A tryptophan on a loop, with acidic residues and lysines nearby, marks a site on a putative uroporphyrin-III c-methyltransferase from Lactobacillales, the target of a 122-residue nanobody.

The target's sequence: MTKIKLVRIYEHEQPAGYRILVDRLWPRGKSKKDANLDEWVKEIGPSTELRKWFNHDDTKYPEFRQKYIAELEHNPVTVSFVTRVKDELAKQDVLFLYGAKNKEHNQAVVLKEYVEQRL

The starting nanobody: QVQLQESGGGLVQAGGSLRLSCAASGNIDDIILSGWYRQAPGKERELVAGIRINGDINYADSVKGRFTISRDNAKNTVYLQMNSLKPEDTAVYYCAVRKFTEGGGFRAEEYWGQGTQVTVSS

The two are predicted to dock like this:
Amino acid sequence: MTKIKLVRIYEHEQPAGYRILVDRLWPRGKSKKDANLDEWVKEIGPSTELRKWFNHDDTKYPEFRQKYIAELEHNPVTVSFVTRVKDELAKQDVLFLYGAKNKEHNQAVVLKEYVEQRL
Amino acid sequence: QVQLQESGGGLVQAGGSLRLSCAASGNIDDIILSGWYRQAPGKERELVAGIRINGDINYADSVKGRFTISRDNAKNTVYLQMNSLKPEDTAVYYCAVRKFTEGGGFRAEEYWGQGTQVTVSS
């Protein structure tokens, strides 16, 4: 059974799967060769305004989650992104790659939950 | 825009060898996957071999141990060395590449060659 996995792009060992970077900004210090991506869907990431407001402040995470979900619901690329993930899960695991240090409170966690409810 | 030119196909007896070449030109920056596909009459196109930007290689089970994919970055050329050829390998072979896309979306940035015929006689 295939699944969506969250993978920090800086991890030394990374699992196999279809590699999608879901950060709006390119991860510092990574070349395209080292990232070895299948896709970079930067438009699925939170807006610049939301990222600056959140500023990695964990106390804001519950509100960040609500605001990001609202952004996803109005984002023109969301439907096609969910469809692509669904199609690829028929073949293999899908990796949501992200750069944030906090593995529990970041946008990729929210995105995974959002997509899973719509599979 | 990327243009792909395959060469090296032809007629060969079973047990023989051929080397296919795929020369890429145009806007070839950001190619992340290069590969060979084949399609026999009445069958679906299938992946034969692929090589990723980081050098990882994948082969179809039917060709493992007989075919070798390689890349010459100086010539922007991908090769498929086909050894121990069988009549079942008869097909049109296509070179294809995928380019990195910043905006995501569908795989609209896939480019294909025109194909080269490989015929293996018994």
């Amino acid at each position: 059974m295939t699944k969506i996995k969250l993978v920090r792009i800086y991890e030394h060992e990374q699992p196999a799967g279809y590699r999608i970077l879901v950060d709006r900004l390119w991860p510092r210090g990574k070349s395209k060769k080292d990232a070895n991506l299948d896709e970079w869907v930067k438009e699925i990431g939170p807006s610049t305004e939301l990222r600056k407001w959140f500023n990695h402040d964990d106390t804001k995470y519950p509100e960040f989650r609500q605001k990001y979900i609202a952004e996803l619901e109005h984002n023109p690329v969301t439907v096609s992104f969910v469809t692509r993930v669904k199609d690829e899960l028929a073949k293999q695991d899908v990796l949501f790659l992200y750069g944030a240090k906090n593995k529990e409170h970041n946008q990729a966690v929210v995105l995974k939950e959002y997509v899973e409810q719509r599979l | 825009q990327v243009q792909l030119q395959e060469s090296g196909g032809g007629l060969v007896q079973a047990g023989g060898s051929l080397r296919l070449s795929c020369a890429a030109s145009g806007n070839i920056d950001d190619i992340i996957l290069s590969g060979w596909y084949r399609q026999a009459p009445g069958k679906e196109r299938e992946l034969v071999a692929g090589i990723r930007i980081n050098g990882d290689i994948n082969y179809a089970d039917s060709v493992k141990g007989r075919f070798t994919i390689s890349r010459d970055n100086a010539k922007n050329t991908v090769y498929l060395q086909m050894n121990s050829l069988k009549p079942e390998d008869t097909a049109v072979y296509y070179c294809a590449v995928r380019k990195f896309t910043e905006g995501g979306g569908f795989r609209a940035e896939e480019y294909w060659g025109q194909g080269t015929q490989v015929t293996v006689s018994s």

Every structure and binding effect here is computed, not measured, and may be mistaken. Numbering runs sequentially along each chain, not by an antibody scheme.

Say what I32L, F100L and G105E do to the interaction. The binder's I32 rests against target D38, its F100 against W26, K32, L37 and W40, and its G105 grazes E39.

They loosen the predicted interaction, so the starting design remains the running best. L32 adds target L37, L100 keeps only K32 and W40, and E105 brushes W40. The loss cannot be assigned to one substitution.

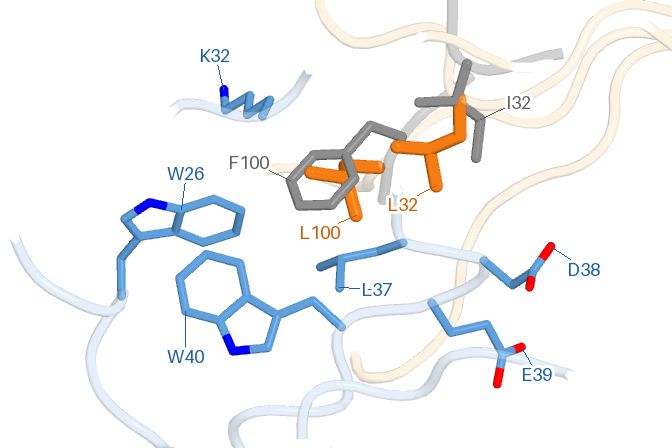
F100L and I32L, with old side chains gray, new ones orange, and target residues, including W26, D38 and W40, blue. Throughout, dashed lines are the polar contacts of just the one model drawn; the text counts only contacts that most of the models share.

Would D30N, F100L and F106I strengthen the grip? D30 in CDR1 forms a salt bridge with target K32; in CDR3, F100 touches target W26, K32, L37 and W40, and F106 touches S80.

Yes, predicted binding strengthens, and this mutant becomes the running best. N30 hydrogen-bonds to target K32, L100 lies against L37 and E39, and I106 reaches V41 as well as S80. Together these may outweigh the lost salt bridge from binder R98 to target D38.

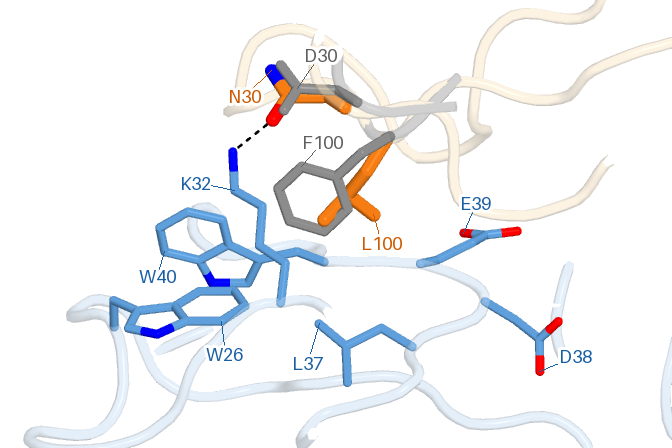
F100L and D30N near target K32, L37, E39 and W40.

With the binder's L100 lying against target L37 and E39, does L100Y leave binding intact?

No, it severely impairs modelled binding. Y100 touches target L37 and hydrogen-bonds to its backbone, but leaves E39, while binder E102 comes off target W40. The larger, hydroxyl-bearing ring may push CDR3 out of position.

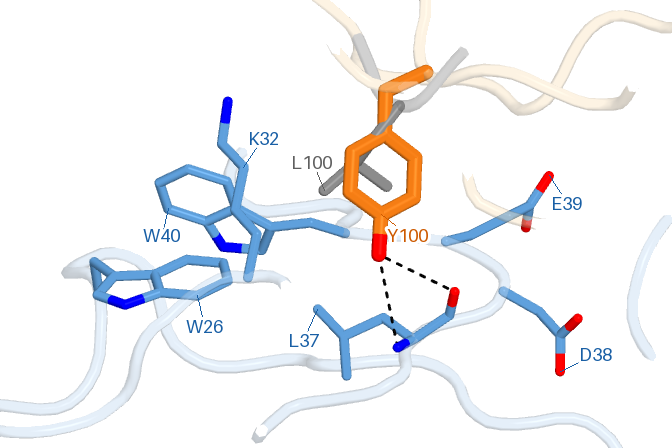
L100Y near target L37, E39 and W40.

Do I53L, G104P and R107G improve complementarity? I53 in CDR2 leans on target K32 and K33, the G104 backbone hydrogen-bonds to target E43, and R107 sits near target R84.

Yes, predicted binding improves, and all three carry forward. L53 keeps both lysine contacts, P104 skims target E43, and G107 makes a main-chain hydrogen bond with target W40. Binder R52 gains a bond to the backbone of target L37. Relieving repulsion between the arginines plausibly helps, though R107G is not isolated.

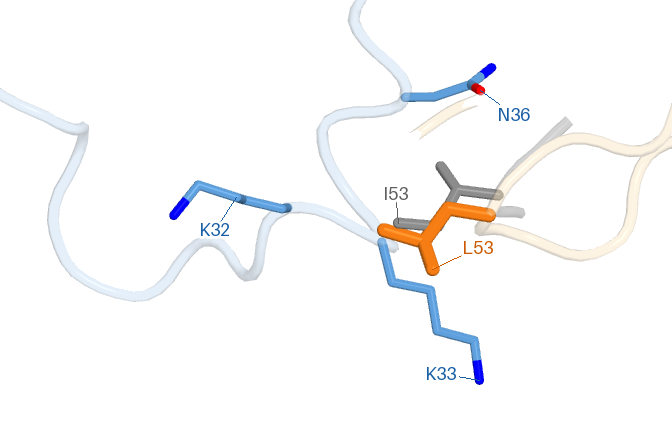
I53L beside target K32, K33 and N36.

Say whether L53N, N54D and L100A hurt or help. L53 contacts target K32 and K33, N54 touches K33 and hydrogen-bonds to N36, and L100 meets L37 and E39.

They hurt badly in the prediction, which finds no reliable placement for the nanobody. Removing two leucines may cost hydrophobic contact, but the structure cannot confirm it.

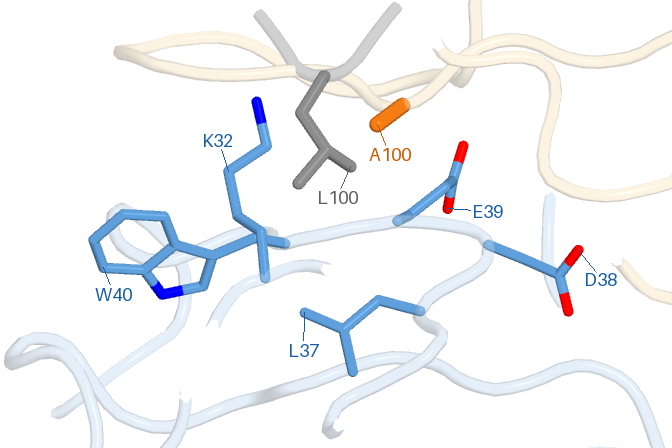
L100A near target L37, E39 and W40.

The binder's I32 rests against target D38. Say what I32D does to the interaction.

It greatly loosens the computed interaction, leaving the binding mode uncertain. The likely cause is a carboxylate replacing a nonpolar side chain right beside the target's own negative charge.

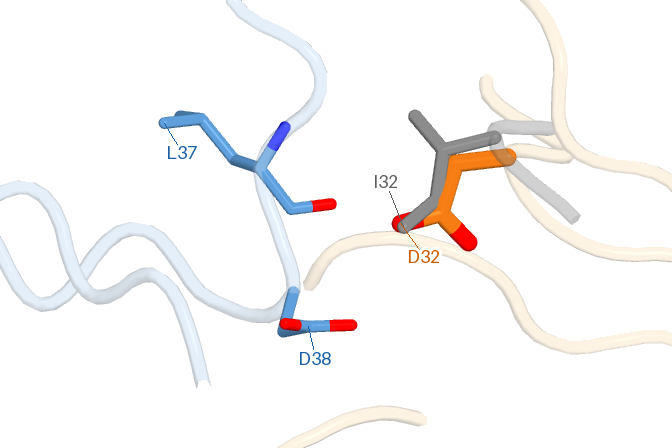
I32D beside target L37 and D38.

Would L53Q, replacing the leucine that lies along target K32 and K33, strengthen the grip?

No, the predicted grip is much weaker. Q53 retains only target K33. Lysines have long hydrocarbon stems beneath their charged tips, and these probably suit leucine better than a polar amide.

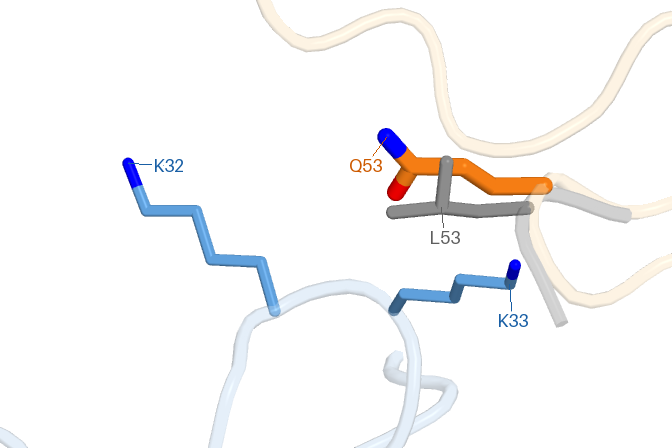
L53Q beside target K32 and K33.

Do L53Q, N54Y and A108K leave binding intact? L53 touches target K32 and K33, N54 engages K33 and N36, and A108 grazes D38 and E39.

No, computed binding falls sharply. Q53 has no stable partner, and Y54 keeps target K33 but loses the N36 hydrogen bond. K108 reaches target Y18 and R84 and pairs with E88, though close to the positive K91. Since L53Q alone is so costly, the other two are hard to judge.

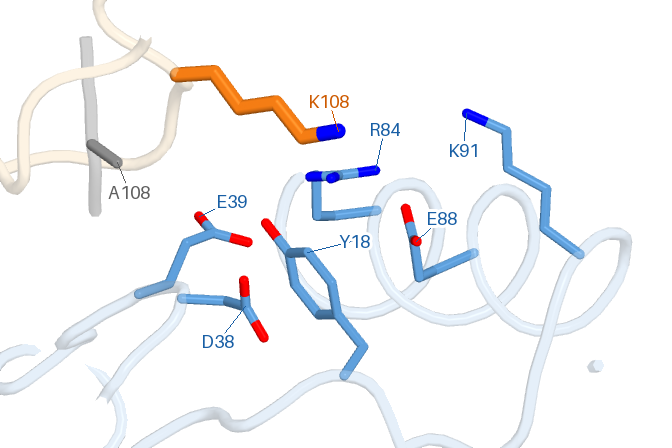
A108K among target Y18, R84, E88 and K91.

Do I32M, N54F and I106K improve complementarity? I32 meets target D38, N54 engages K33 and N36, and I106 now only brushes W40.

No, predicted binding is far worse, and no dependable complex emerges. Phenylalanine cannot supply the asparagine's hydrogen bond, and lysine puts charge at a nonpolar position, but either explanation is conjecture.

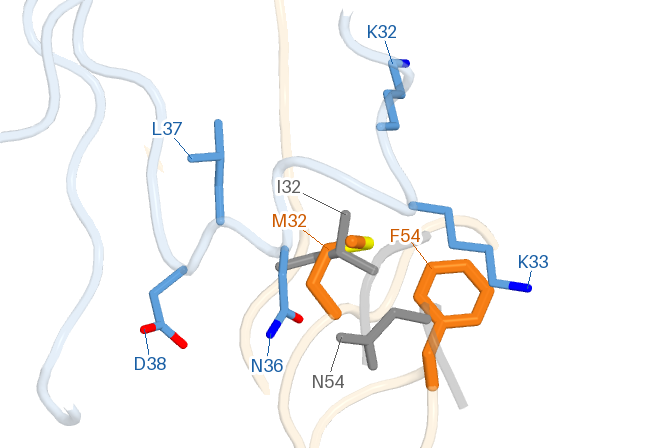
N54F and I32M near target K33, N36 and D38.

Say whether R52G, G103S and G107F hurt or help. R52 hydrogen-bonds to target N36 and L37 and forms a salt bridge with D38, G103 has no regular partner, and G107 bonds to the backbone of target W40.

They are predicted to hurt greatly, with no trustworthy docked arrangement. Losing the arginine's polar network is a natural suspect, although replacing two glycines could also distort CDR3.

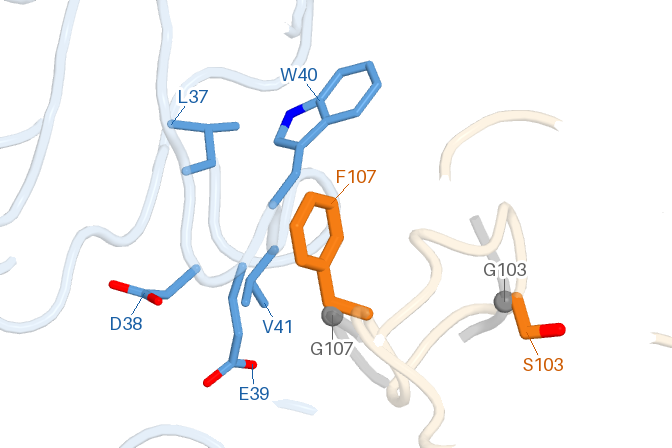
G107F and G103S, with the mutant overlaid on the earlier design's pose, near target E39, W40 and V41.

The binder's G105 lightly touches target E43, V77 and S80. Say what G105D does to the interaction.

It loosens the modelled interaction. D105 finds no lasting contact, and binder G107 loses its bond to target W40, although I106 gains target V41. Repulsion from target E43 or reduced backbone freedom may shift the loop.

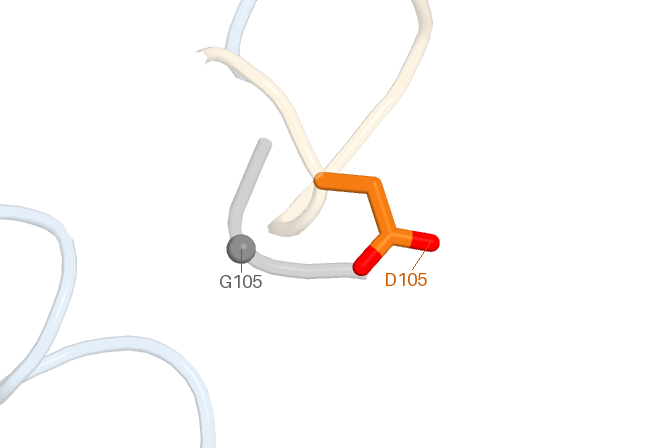
G105D, with the old binder overlaid on the new pose and no target residue close enough to draw.

Would A108T strengthen the grip, given that the alanine just grazes target D38 and E39?

No, predicted binding stays roughly where it was, and the substitution is not kept. T108 settles against target E39, binder E102 pairs with target K32, and I106 gains target V41 and S80. The bond from G107 to target W40 disappears, so gains and losses may cancel.

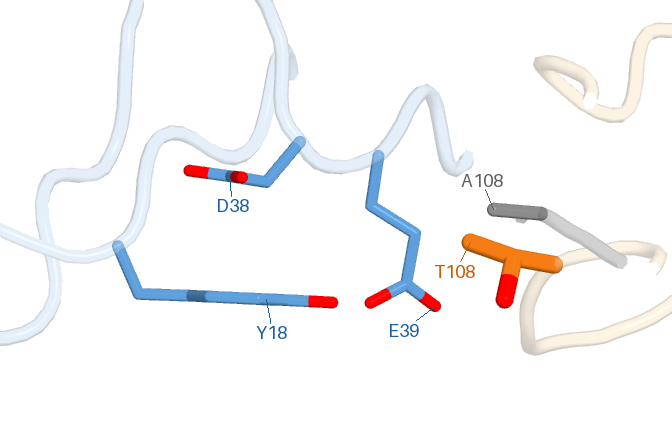
A108T beside target Y18, D38 and E39.

The binder's G107 shares a main-chain hydrogen bond with target W40. Does G107Y leave binding intact?

No, it impairs computed binding. Y107 leans on target R84 and gives up that bond, while binder L100 gains contact with W40. Glycine probably lets the backbone approach the target more closely than a bulky residue does.

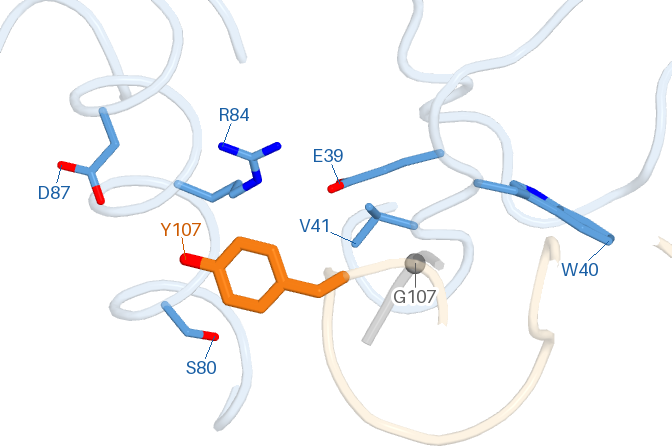
G107Y near target W40, S80 and R84.

Do N54Y, L100V and G103R improve complementarity? N54 engages target K33 and N36, L100 meets L37 and E39, and G103 has no consistent contact.

No, modelled binding worsens greatly, and the nanobody cannot be placed with confidence. An aromatic residue at 54 again accompanies a large loss, but always alongside other substitutions.

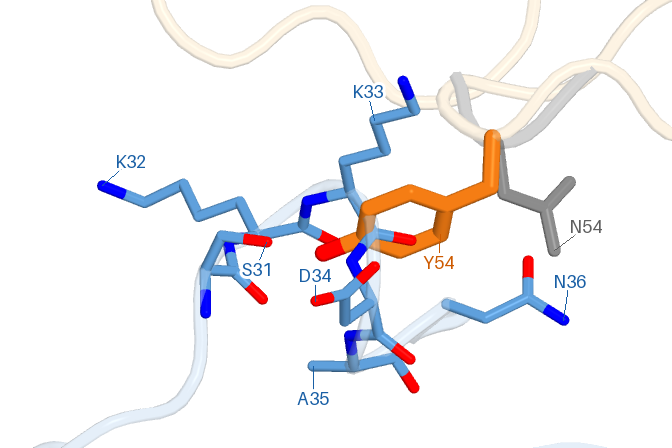
N54Y, with the mutant overlaid on the earlier design's pose, near target K32, K33 and N36.

Say whether N54A, G105M and G107N hurt or help. N54 hydrogen-bonds to target N36, G105 skims E43, V77 and S80, and G107 bonds to W40.

They hurt predicted binding severely, leaving no credible geometry to inspect. Losing the amide at 54 while stiffening CDR3 could disturb both loops at once.

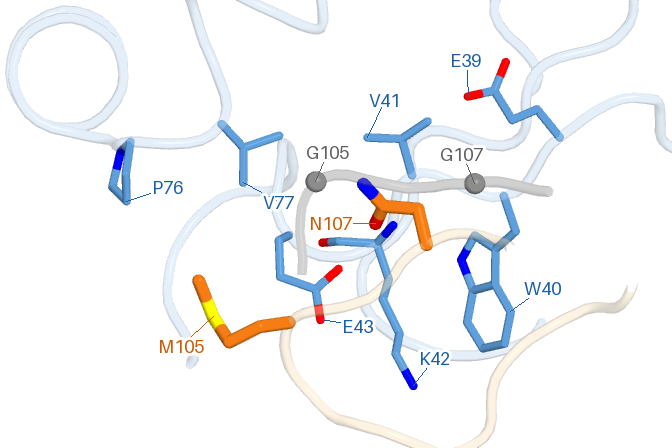
G107N and G105M near target W40, E43 and V77.

The binder's T101 makes only glancing contact with target W40. Say what T101N does to the interaction.

It tightens the predicted interaction, and this mutant becomes the running best. N101 still only grazes W40, but binder L100 gains target W26 and W40, and E102 forms a salt bridge with target K32. The benefit seems indirect, through a repositioned loop, and comes despite losing the bond from G107 to target W40.

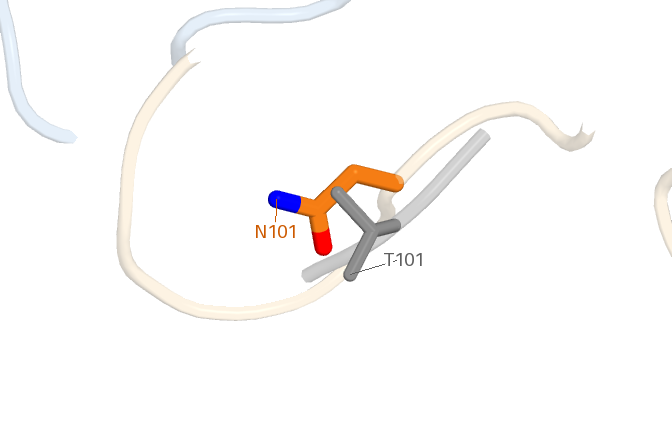
T101N, with no target residue close enough to draw.

Would L53I, N58K and A108S strengthen the grip? L53 lies along target K32 and K33, N58 has no stable partner, and A108 grazes target D38 and E39.

No, the computed grip weakens. The new residues make much the same contacts as the old, yet binder N54 loses its hydrogen bond to target N36, and I106 leaves target V41 and S80. The contacts do not reveal which substitution is responsible.

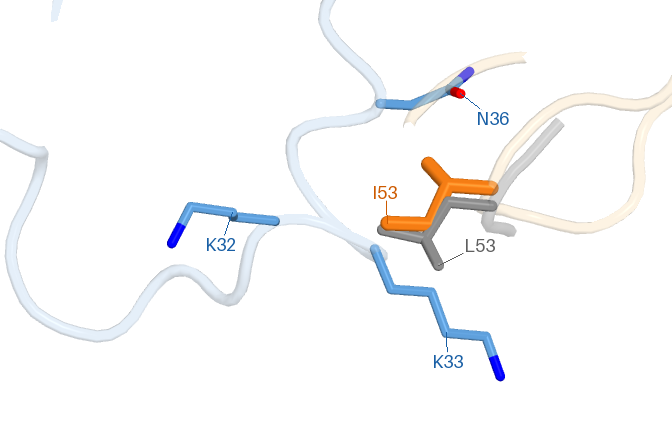
L53I beside target K32, K33 and N36.

Do D56E, K99I and A108S leave binding intact? D56 brushes target N36, K99 makes no lasting contact, and A108 skims target D38 and E39.

No, they impair predicted binding. E56 and I99 add no contacts, while S108 bonds to the backbone of target D38 and touches E39. However, binder L100 loses target W26, and I106 loses V41 and S80, which may cost more than the new bond supplies.

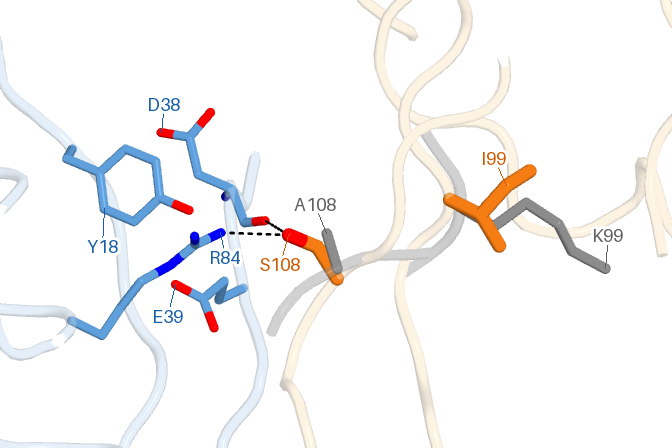
A108S and K99I near target Y18, D38, E39 and R84.

The best design overall carries D30N, I53L, F100L, T101N, G104P, F106I and R107G, and is predicted to bind far better than the start, with a confidently modelled interface.

Its sequence: QVQLQESGGGLVQAGGSLRLSCAASGNIDNIILSGWYRQAPGKERELVAGIRLNGDINYADSVKGRFTISRDNAKNTVYLQMNSLKPEDTAVYYCAVRKLNEGPGIGAEEYWGQGTQVTVSS

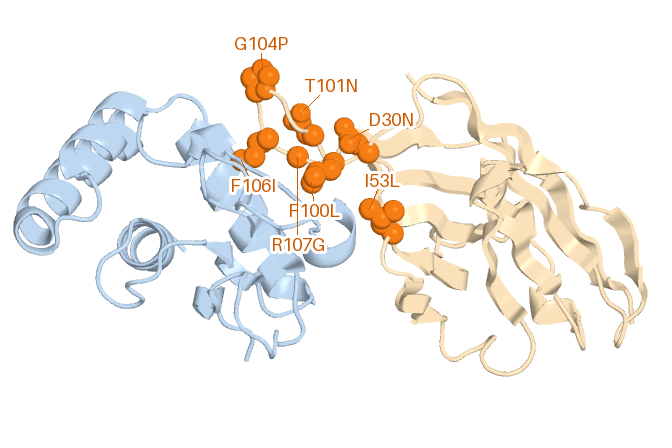
The final complex, with the target pale blue, the binder pale orange and side chains that differ from the start as orange spheres.

The predictions favor medium-sized aliphatic side chains on the binder: I32 against target D38, L53 along K32 and K33, L100 among W26, L37 and W40, and I106 against V41, S80 and F81. Around these they favor matched polar groups: N30 and E102 for target K32, N54 for N36, and R52 for N36, the L37 backbone and D38. CDR3 fares best with asparagine at 101 and glycines at 105 and 107, whose backbones finally bond to target E43 and E39.

Single substitutions argue against aspartate at binder positions 32 and 105, glutamine at 53, and tyrosine at 100 and 107. Replacing R52 or N54 also looks unfavorable in the predictions, though that evidence comes only from combined substitutions.